Biochemist: The target is a YchJ-like middle NTF2-like domain-containing protein, with this sequence: MSAEACPCGLGLPYAECCGRAHQRFAATGELTAPTAEALMRSRFAAFARLGEADPNHDDGGAESAAMVAYLRATWAAEHRPSAADLTPTPAEPAARFTRLAVLSTQDGGPFQDRGVVEFVAVGEGEGGWFRLHETSRFRRDGGAWVYVDGEVR

The starting design is an 89-residue minibinder: RRRRFSPEEVKEILEEIIEELLDEGDEDARDFVVLPKSGARAYVFNAKDGRVTWSRVPGAAPLRSPDDYRVISDHPRVARRLEAALDAQ

Structure prediction before any mutation:
């Protein structure tokens, strides 16, 4: 856990990578991703942590609640799911994401206010592997990058 | 308040689609993956040897509107038939 590689695939430990963004948000409410790609990677890591979480194990689901809050805060308000929709339940088996590859980006730089990230995520569910190929759109709201929507191909 | 579809309902529809396609001689219908087209959700469905299972994608929400019925699959006939069946409901 603490020395685990970050799910986002950049080759750093989670605590030194997307975990920093997650921790800063949990502690202060600040969203710190400097680019659309960094935001996308931090959101993927949050989804991956949710897929690994056991709500009956650590802190009664405190990590899951923190990841749900991060995902909601980084979601454009018009498309934001409820916390209940994002919270894992034991009744529904969750797939888990195992790999991320960013294929391309368009805009989304530190001084821009819109961006597009194309990626492939690999996951594993009850019946096998799947590949999710998505082109995702991002924008700044109040200075922070948020996810707007995407299309799976 | 009425849910449009549970994953168990979709699984049953997919199993019927598999039977239809196999009867038509499409043996590729035994194995496929179905994913939502929208990045905001949903369930992934896998068919292996004609048996369908499903998993919740982390962050999935229940299907809420006709636009949420759009899917993609490595078996395009399955995707088209599923979309048609869901739209008819």
């Amino acid at each position: 856990m603490s020395a685990e590689a970050c799910p986002c695939g950049l080759g750093l430990p989670y605590a030194e990578c997307c975990g920093r963004a997650h921790q800063r948000f949990a502690a202060t409410g600040e969203l710190t991703a400097p680019t659309a790609e960094a935001l996308m990677r931090s959101r993927f890591a949050a989804f991956a942590r949710l897929g690994e979480a056991d709500p009956n194990h650590d802190d009664g689901g405190a990590e899951s609640a923190a990841m749900v809050a991060y995902l909601r805060a980084t979601w454009a308000a018009e498309h934001r799911p409820s916390a209940a929709d994002l919270t894992p339940t034991p009744a529904e088996p969750a797939a888990r994401f195992t790999r991320l590859a960013v294929l391309s980006t368009q805009d989304g730089g530190p001084f821009q206010d819109r961006g597009v990230v194309e990626f492939v995520a690999v996951g594993e569910g009850e019946g096998g592997w799947f590949r999710l190929h998505e082109t995702s759109r991002f924008r700044r709201d109040g200075g922070a990058w948020v996810y707007v929507d995407g299309e799976v191909r | 308040r009425r849910r449009r579809f549970s994953p168990e309902e979709v699984k049953e529809i997919l199993e019927e689609i598999i039977e239809e396609l196999l009867d038509e001689g499409d043996e590729d219908a035994r194995d496929f993956v179905v994913l939502p087209k929208s990045g905001a959700r949903a369930y992934v469905f896998n068919a292996k040897d004609g048996r369908v299972t499903w998993s919740r994608v982390p962050g999935a929400a229940p299907l809420r509107s006709p636009d949420d019925y759009r899917v993609i699959s490595d078996h395009p006939r399955v995707a088209r038939r599923l979309e048609a069946a869901l739209d008819a409901q």

How does it sit on the target?

Structural biologist: The binder's third strand makes many of the contacts. Its R56 forms backbone hydrogen bonds with target P93 and A95 and a salt bridge with target E92. In the following loop, binder P58 rests against target F47, A95 and F97, while on the first strand binder L35 lies on target F130. All structures and binding outcomes here are predictions, untested by experiment.

Biochemist: What do K37R, A40M and Y43M do together in the binder?

Structural biologist: Predicted affinity is much lower, so the start remains the baseline. Binder K37 originally shares a backbone hydrogen bond with target V152, binder Y43 hydrogen-bonds to target E92, and binder A40 has no steady partner. The variant cannot be placed reliably, and no single mutation can be blamed.

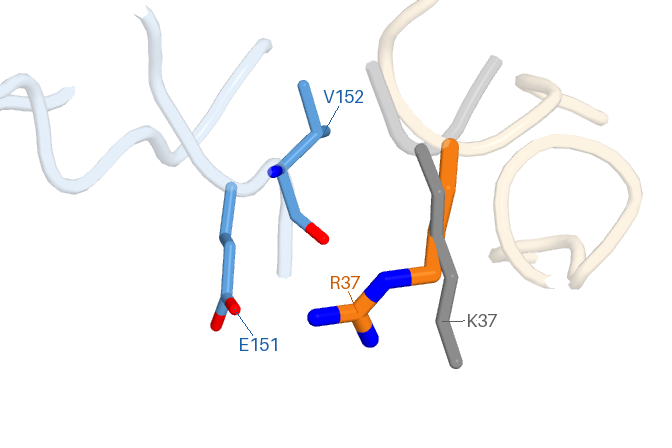
K37R is shown near target E151 and V152, with the old side chain gray, the new one orange and target residues blue. Dashes in these pictures mark polar contacts in a single prediction; the text counts only contacts that most of the models share.

Biochemist: What about G59K?

Structural biologist: It also has far lower predicted affinity. This loop glycine only grazes target F47, D85 and L86, and with lysine no dependable pose emerges. The loop may need glycine's small size or backbone freedom.

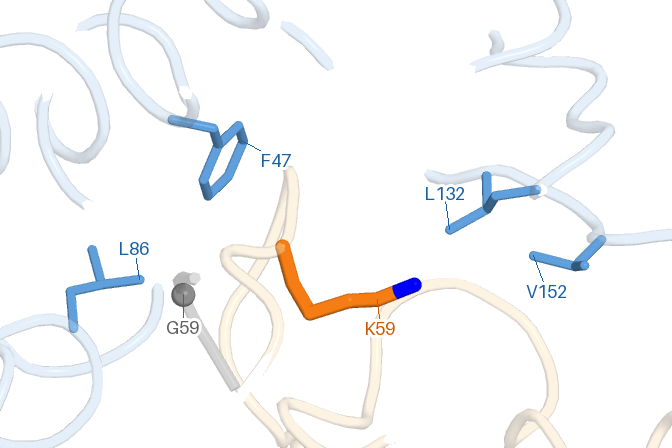
G59K is laid onto the earlier pose, beside target F47, L86, L132 and V152.

Biochemist: And I72D, on the fourth strand?

Structural biologist: Predicted affinity is lower. Isoleucine packs against target R153, whereas aspartate hardly reaches it despite the complementary charge. Nonpolar contact seems more useful here.

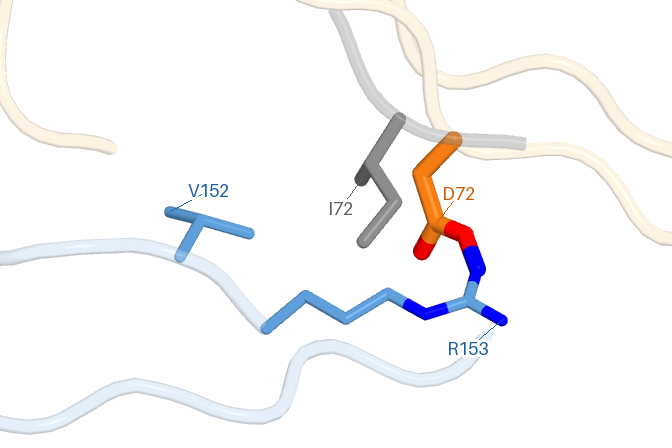
I72D is shown with target V152 and R153.

Biochemist: How does N46Y fare, on the second strand?

Structural biologist: Its predicted affinity is much lower. Asparagine sits against target G127, but the tyrosine variant has no convincing placement. Its ring may be too large for that turn of the target.

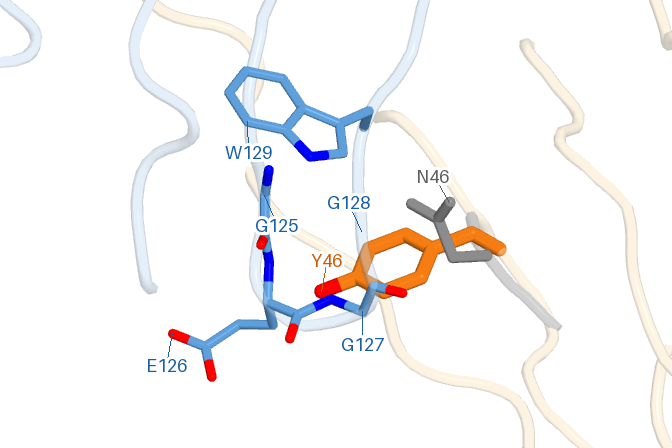
N46Y is overlaid on the earlier pose, along target G125 through W129.

Biochemist: And N46H?

Structural biologist: Predicted affinity is higher, making this the new baseline. Histidine keeps the contact with target G127, extends it to G128 and hydrogen-bonds to the W129 backbone. A compact polar ring plausibly suits a turn where glycines leave the backbone accessible.

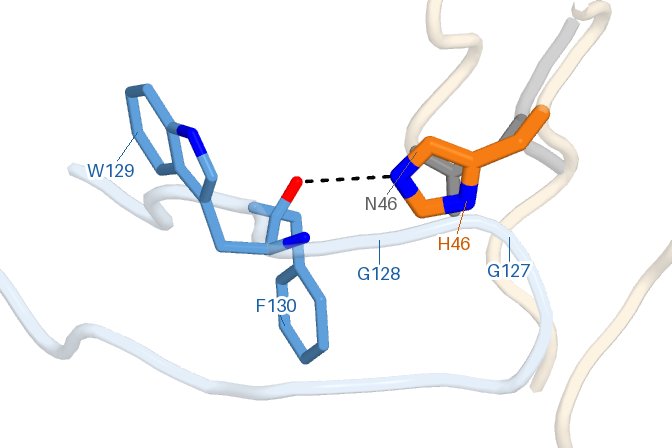
N46H appears beside target G127, G128, W129 and F130.

Biochemist: What does K37Y do on that baseline?

Structural biologist: Predicted affinity is essentially unchanged, so it is not kept. Tyrosine packs against target V152 in place of the backbone hydrogen bond, perhaps an even trade. Elsewhere, binder P58 gains target A94 while binder W54 loses target P93.

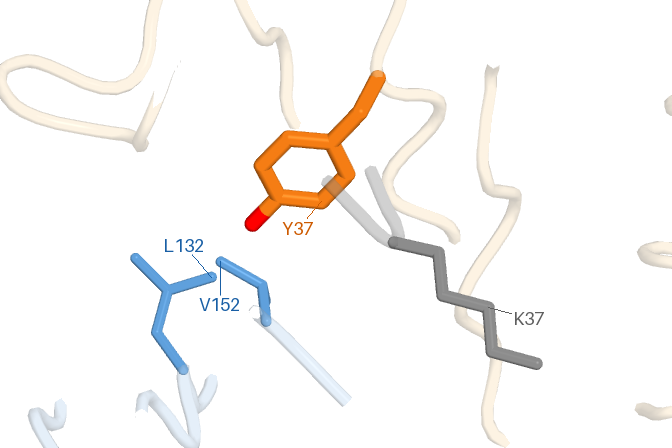
K37Y is shown near target L132 and V152, with the old binder laid onto the new pose.

Biochemist: What about A61L, in the loop after the third strand?

Structural biologist: That gives lower predicted affinity. In the baseline, alanine rests on target W75, while leucine merely brushes target L132. The binder shifts, gaining contacts through its A60 and P62 but pulling its L35 off target F130. The extra bulk may not fit the original seating.

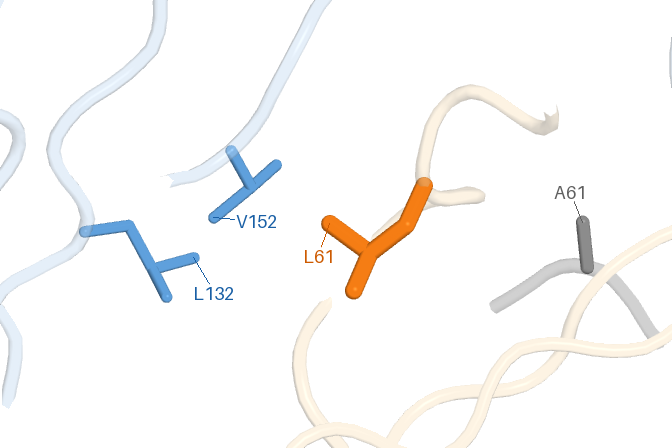
A61L is shown near target L132 and V152, with the old binder superposed on the new pose.

Biochemist: And next door, A60V?

Structural biologist: Again predicted affinity is lower. Alanine has no stable contact, and valine only skims target L132. The pose moves, bringing binder V33 onto target L132 and binder L35 from target F130 to V152. Binder R56 loses its salt bridge to target E92, which may contribute to the drop.

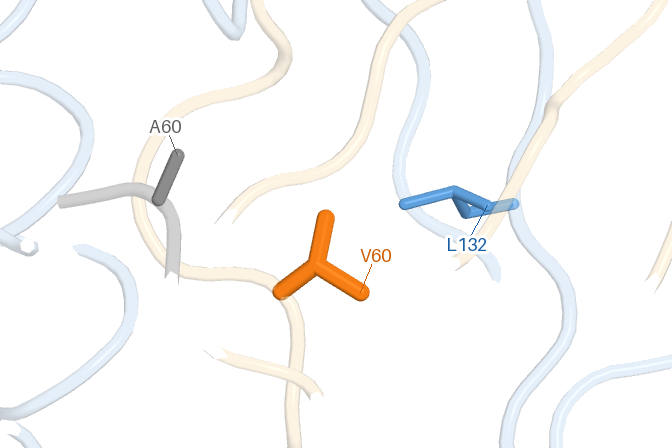
A60V is shown beside target L132, with the old binder laid onto the new pose.

Biochemist: What happens with R4F, R56P and P58V?

Structural biologist: Predicted affinity is far lower, with no reliable pose. In the baseline, binder R4 scarcely meets target D85, and binder P58 lies against target G51 and A95. R56P is a natural suspect, since proline lacks both the charge for target E92 and the backbone NH for strand pairing, but it is not tested alone.

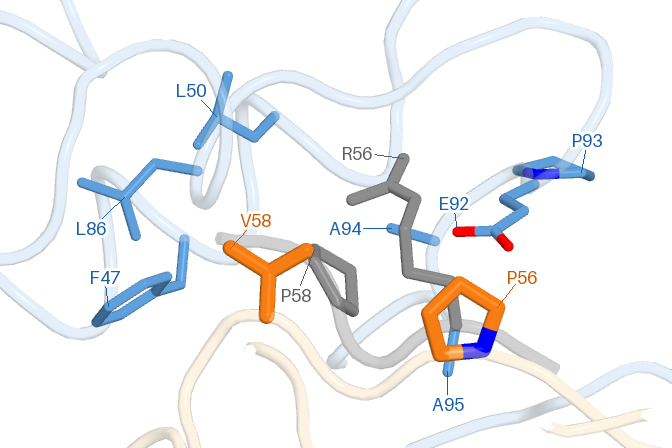
R56P and P58V are shown with target F47, L50, L86 and E92 through A95.

Biochemist: And R56F, P58I and P62E?

Structural biologist: This variant too has much lower predicted affinity, and its placement is uncertain. Binder P62 previously just grazes target P81. Phenylalanine cannot replace binder R56's salt bridge, though either loop mutation could also matter.

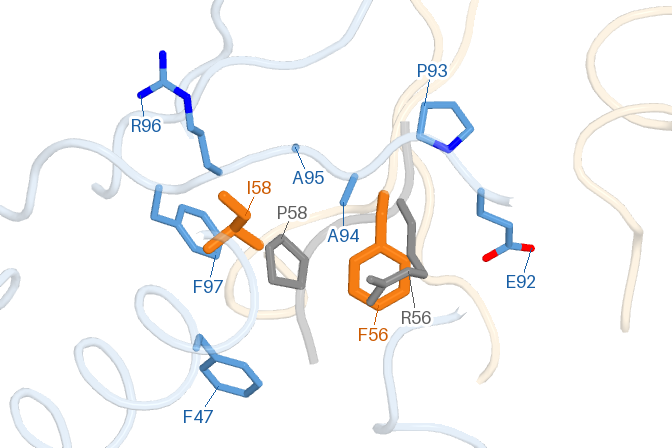
R56F and P58I are laid onto the earlier pose, near target F47 and E92 through F97.

Biochemist: How about G59I?

Structural biologist: Predicted affinity comes out far lower. Glycine lightly touches target F47 and L86, and isoleucine retains only a faint F47 contact. In the shifted pose, binder P62 reaches target Y147, but binder L35 leaves target F130 and binder R64 approaches the like-charged target R137. As with lysine, a large side chain seems hard to accommodate.

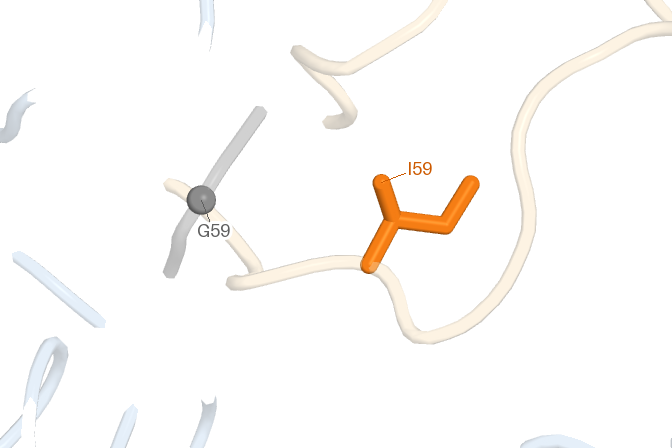
G59I is shown with the old binder laid onto the new pose and no target residue near enough to draw.

Biochemist: What about G59S with P62R and I72F?

Structural biologist: Together they give lower predicted affinity. Serine brushes target F47, W75 and E134, arginine lies against target H79, and phenylalanine keeps isoleucine's contacts with target V152 and R153. Once more the binder shifts and its L35 loses target F130, though the responsible mutation is unclear.

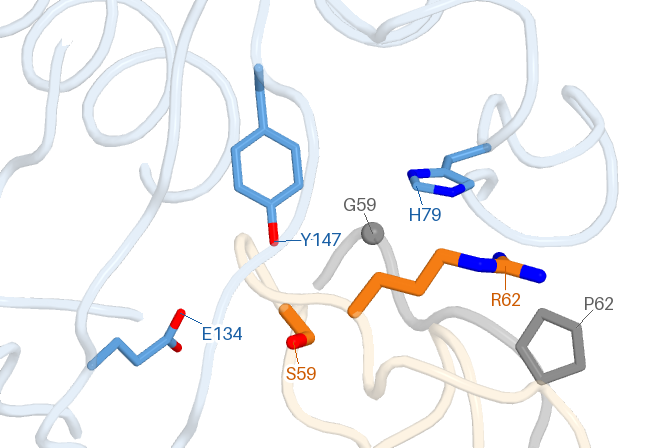
P62R and G59S appear with target H79, E134 and Y147, the old binder overlaid on the new pose.

Biochemist: And K37R alone?

Structural biologist: Predicted affinity stays about level, and the baseline stands. A salt bridge to target E151 replaces the backbone bond to target V152. This suggests the first variant's loss owes more to its methionines, although the background differs.

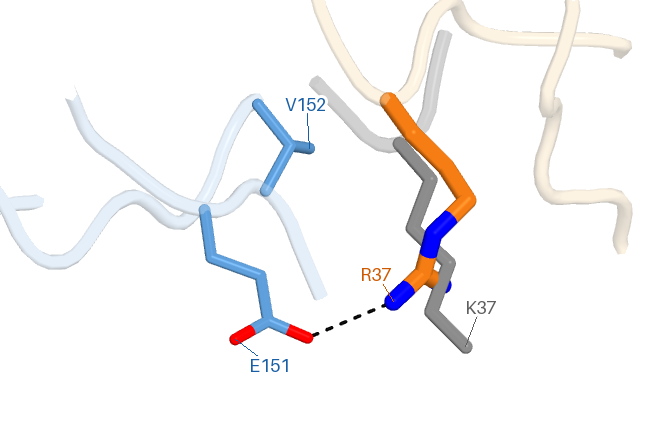
K37R is shown beside target E151 and V152.

Biochemist: What do K37Y, P58F and A60N do together?

Structural biologist: Predicted affinity is higher, and all three enter the baseline. Where proline meets target G51 and A95, phenylalanine nestles among target F47, L50, G51, T87, P88 and A94, a largely nonpolar patch. Asparagine, replacing an unengaged alanine, hydrogen-bonds to target R43 and E134 and leans on Y147. Tyrosine again meets target V152, and binder K48 and P62 gain contacts too. Since K37Y alone is neutral, the loop mutations probably matter more, but their shares cannot be separated.

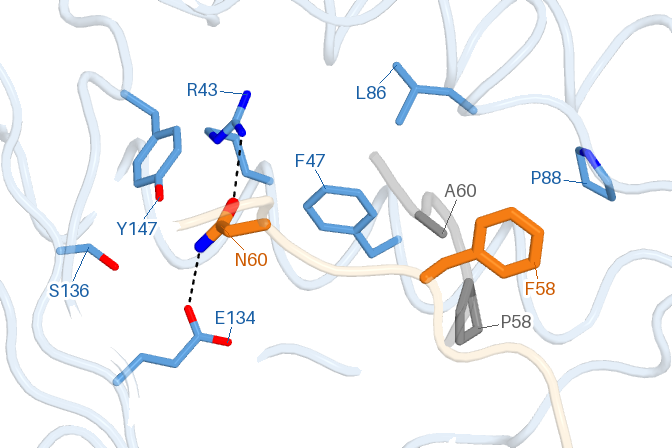
P58F and A60N are shown among target R43, F47, L86, P88, E134, S136 and Y147.

Biochemist: And K11R, A40P and E83M?

Structural biologist: The variant has higher predicted affinity and becomes the baseline. Binder positions 11 and 83 lie in helices, with no steady target contact before or after. Binder A40 touches target P81 and D85, whereas proline keeps only D85, against which binder R41 now packs too. Proline might stiffen the loop, but the contacts do not clearly explain the gain.

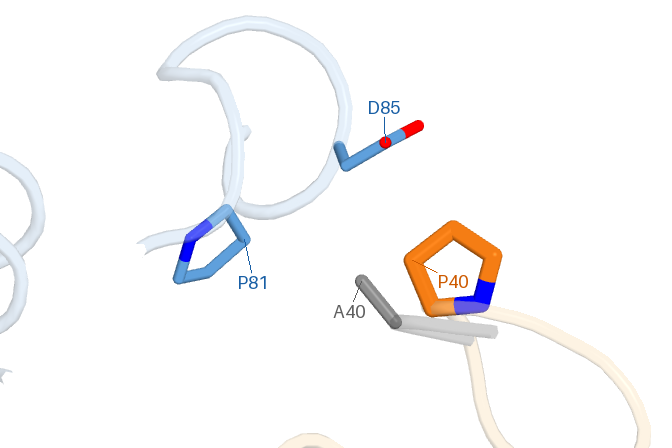
A40P is shown next to target P81 and D85.

Biochemist: What about R41E, H46E and G59N?

Structural biologist: Predicted affinity is much lower, and no trustworthy pose remains. Binder R41 forms salt bridges with target D85 and E92, which glutamate would likely repel. The variant also gives up the histidine bonded to the backbone of target G128 and W129, and the loop glycine. Any of these could contribute.

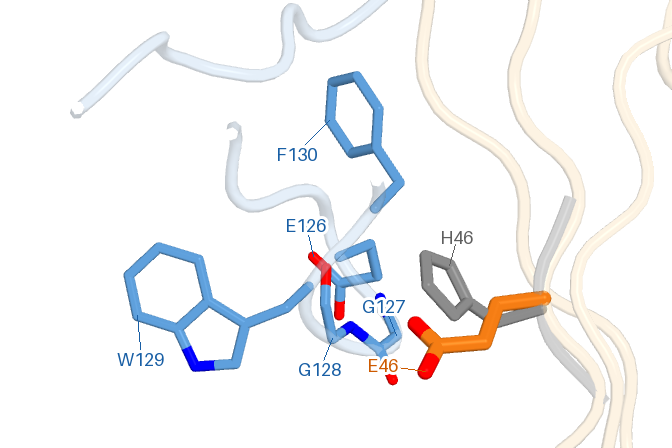
H46E is laid onto the earlier pose, along target E126 through F130.

Biochemist: And V33M, Y37F and R41P?

Structural biologist: There is little change in predicted affinity, so the baseline holds. Methionine packs against target F130, which valine only grazes, and phenylalanine adds target L132 to the V152 contact. Proline still touches target D85 but forfeits arginine's salt bridges. With other contacts coming and going, gains and losses may cancel.

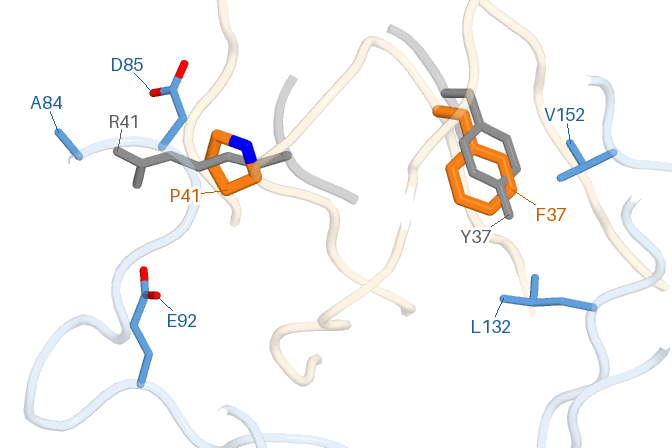
R41P and Y37F are shown with target A84, D85, E92, L132 and V152.

Biochemist: Which design is best overall?

Structural biologist: The one carrying K11R, K37Y, A40P, N46H, P58F, A60N and E83M. Its interface is confidently modelled, and its predicted affinity is much higher than the start's. Its sequence is: RRRRFSPEEVREILEEIIEELLDEGDEDARDFVVLPYSGPRAYVFHAKDGRVTWSRVFGNAPLRSPDDYRVISDHPRVARRLMAALDAQ

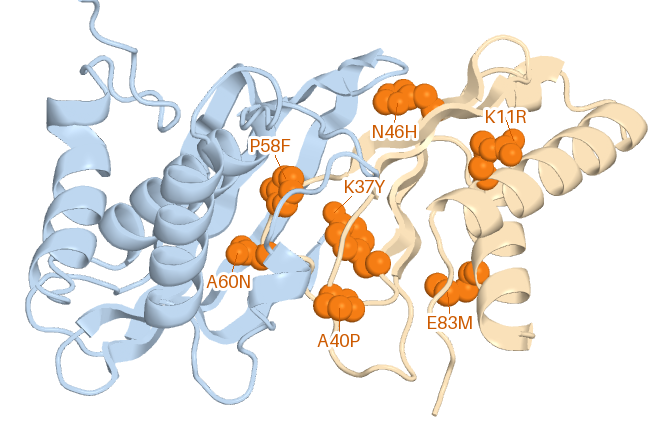
The whole final complex shows the target in pale blue and the binder in pale orange, with side chains that differ from the start as orange spheres.

Biochemist: So what does this target want from a binder?

Structural biologist: The predictions favor a strand that pairs with target P93 and A95, with binder arginines at 56 and 41 facing the target's acidic E92 and D85. They favor histidine at binder position 46 against the target's glycine-rich turn, and a nonpolar side chain at binder 72. In the binder's loop, the preferred combination is an aromatic ring at 58 for the patch around target F47, and a small hydrogen-bonding side chain at 60 for target R43 and E134. Binder position 37 tolerates basic or aromatic residues.

In the binder, the predictions argue against tyrosine at 46, valine at 60, leucine at 61, aspartate at 72 and replacing glycine at 59. Removing R56 or making position 41 acidic also looks risky, though that evidence comes only from combined mutations.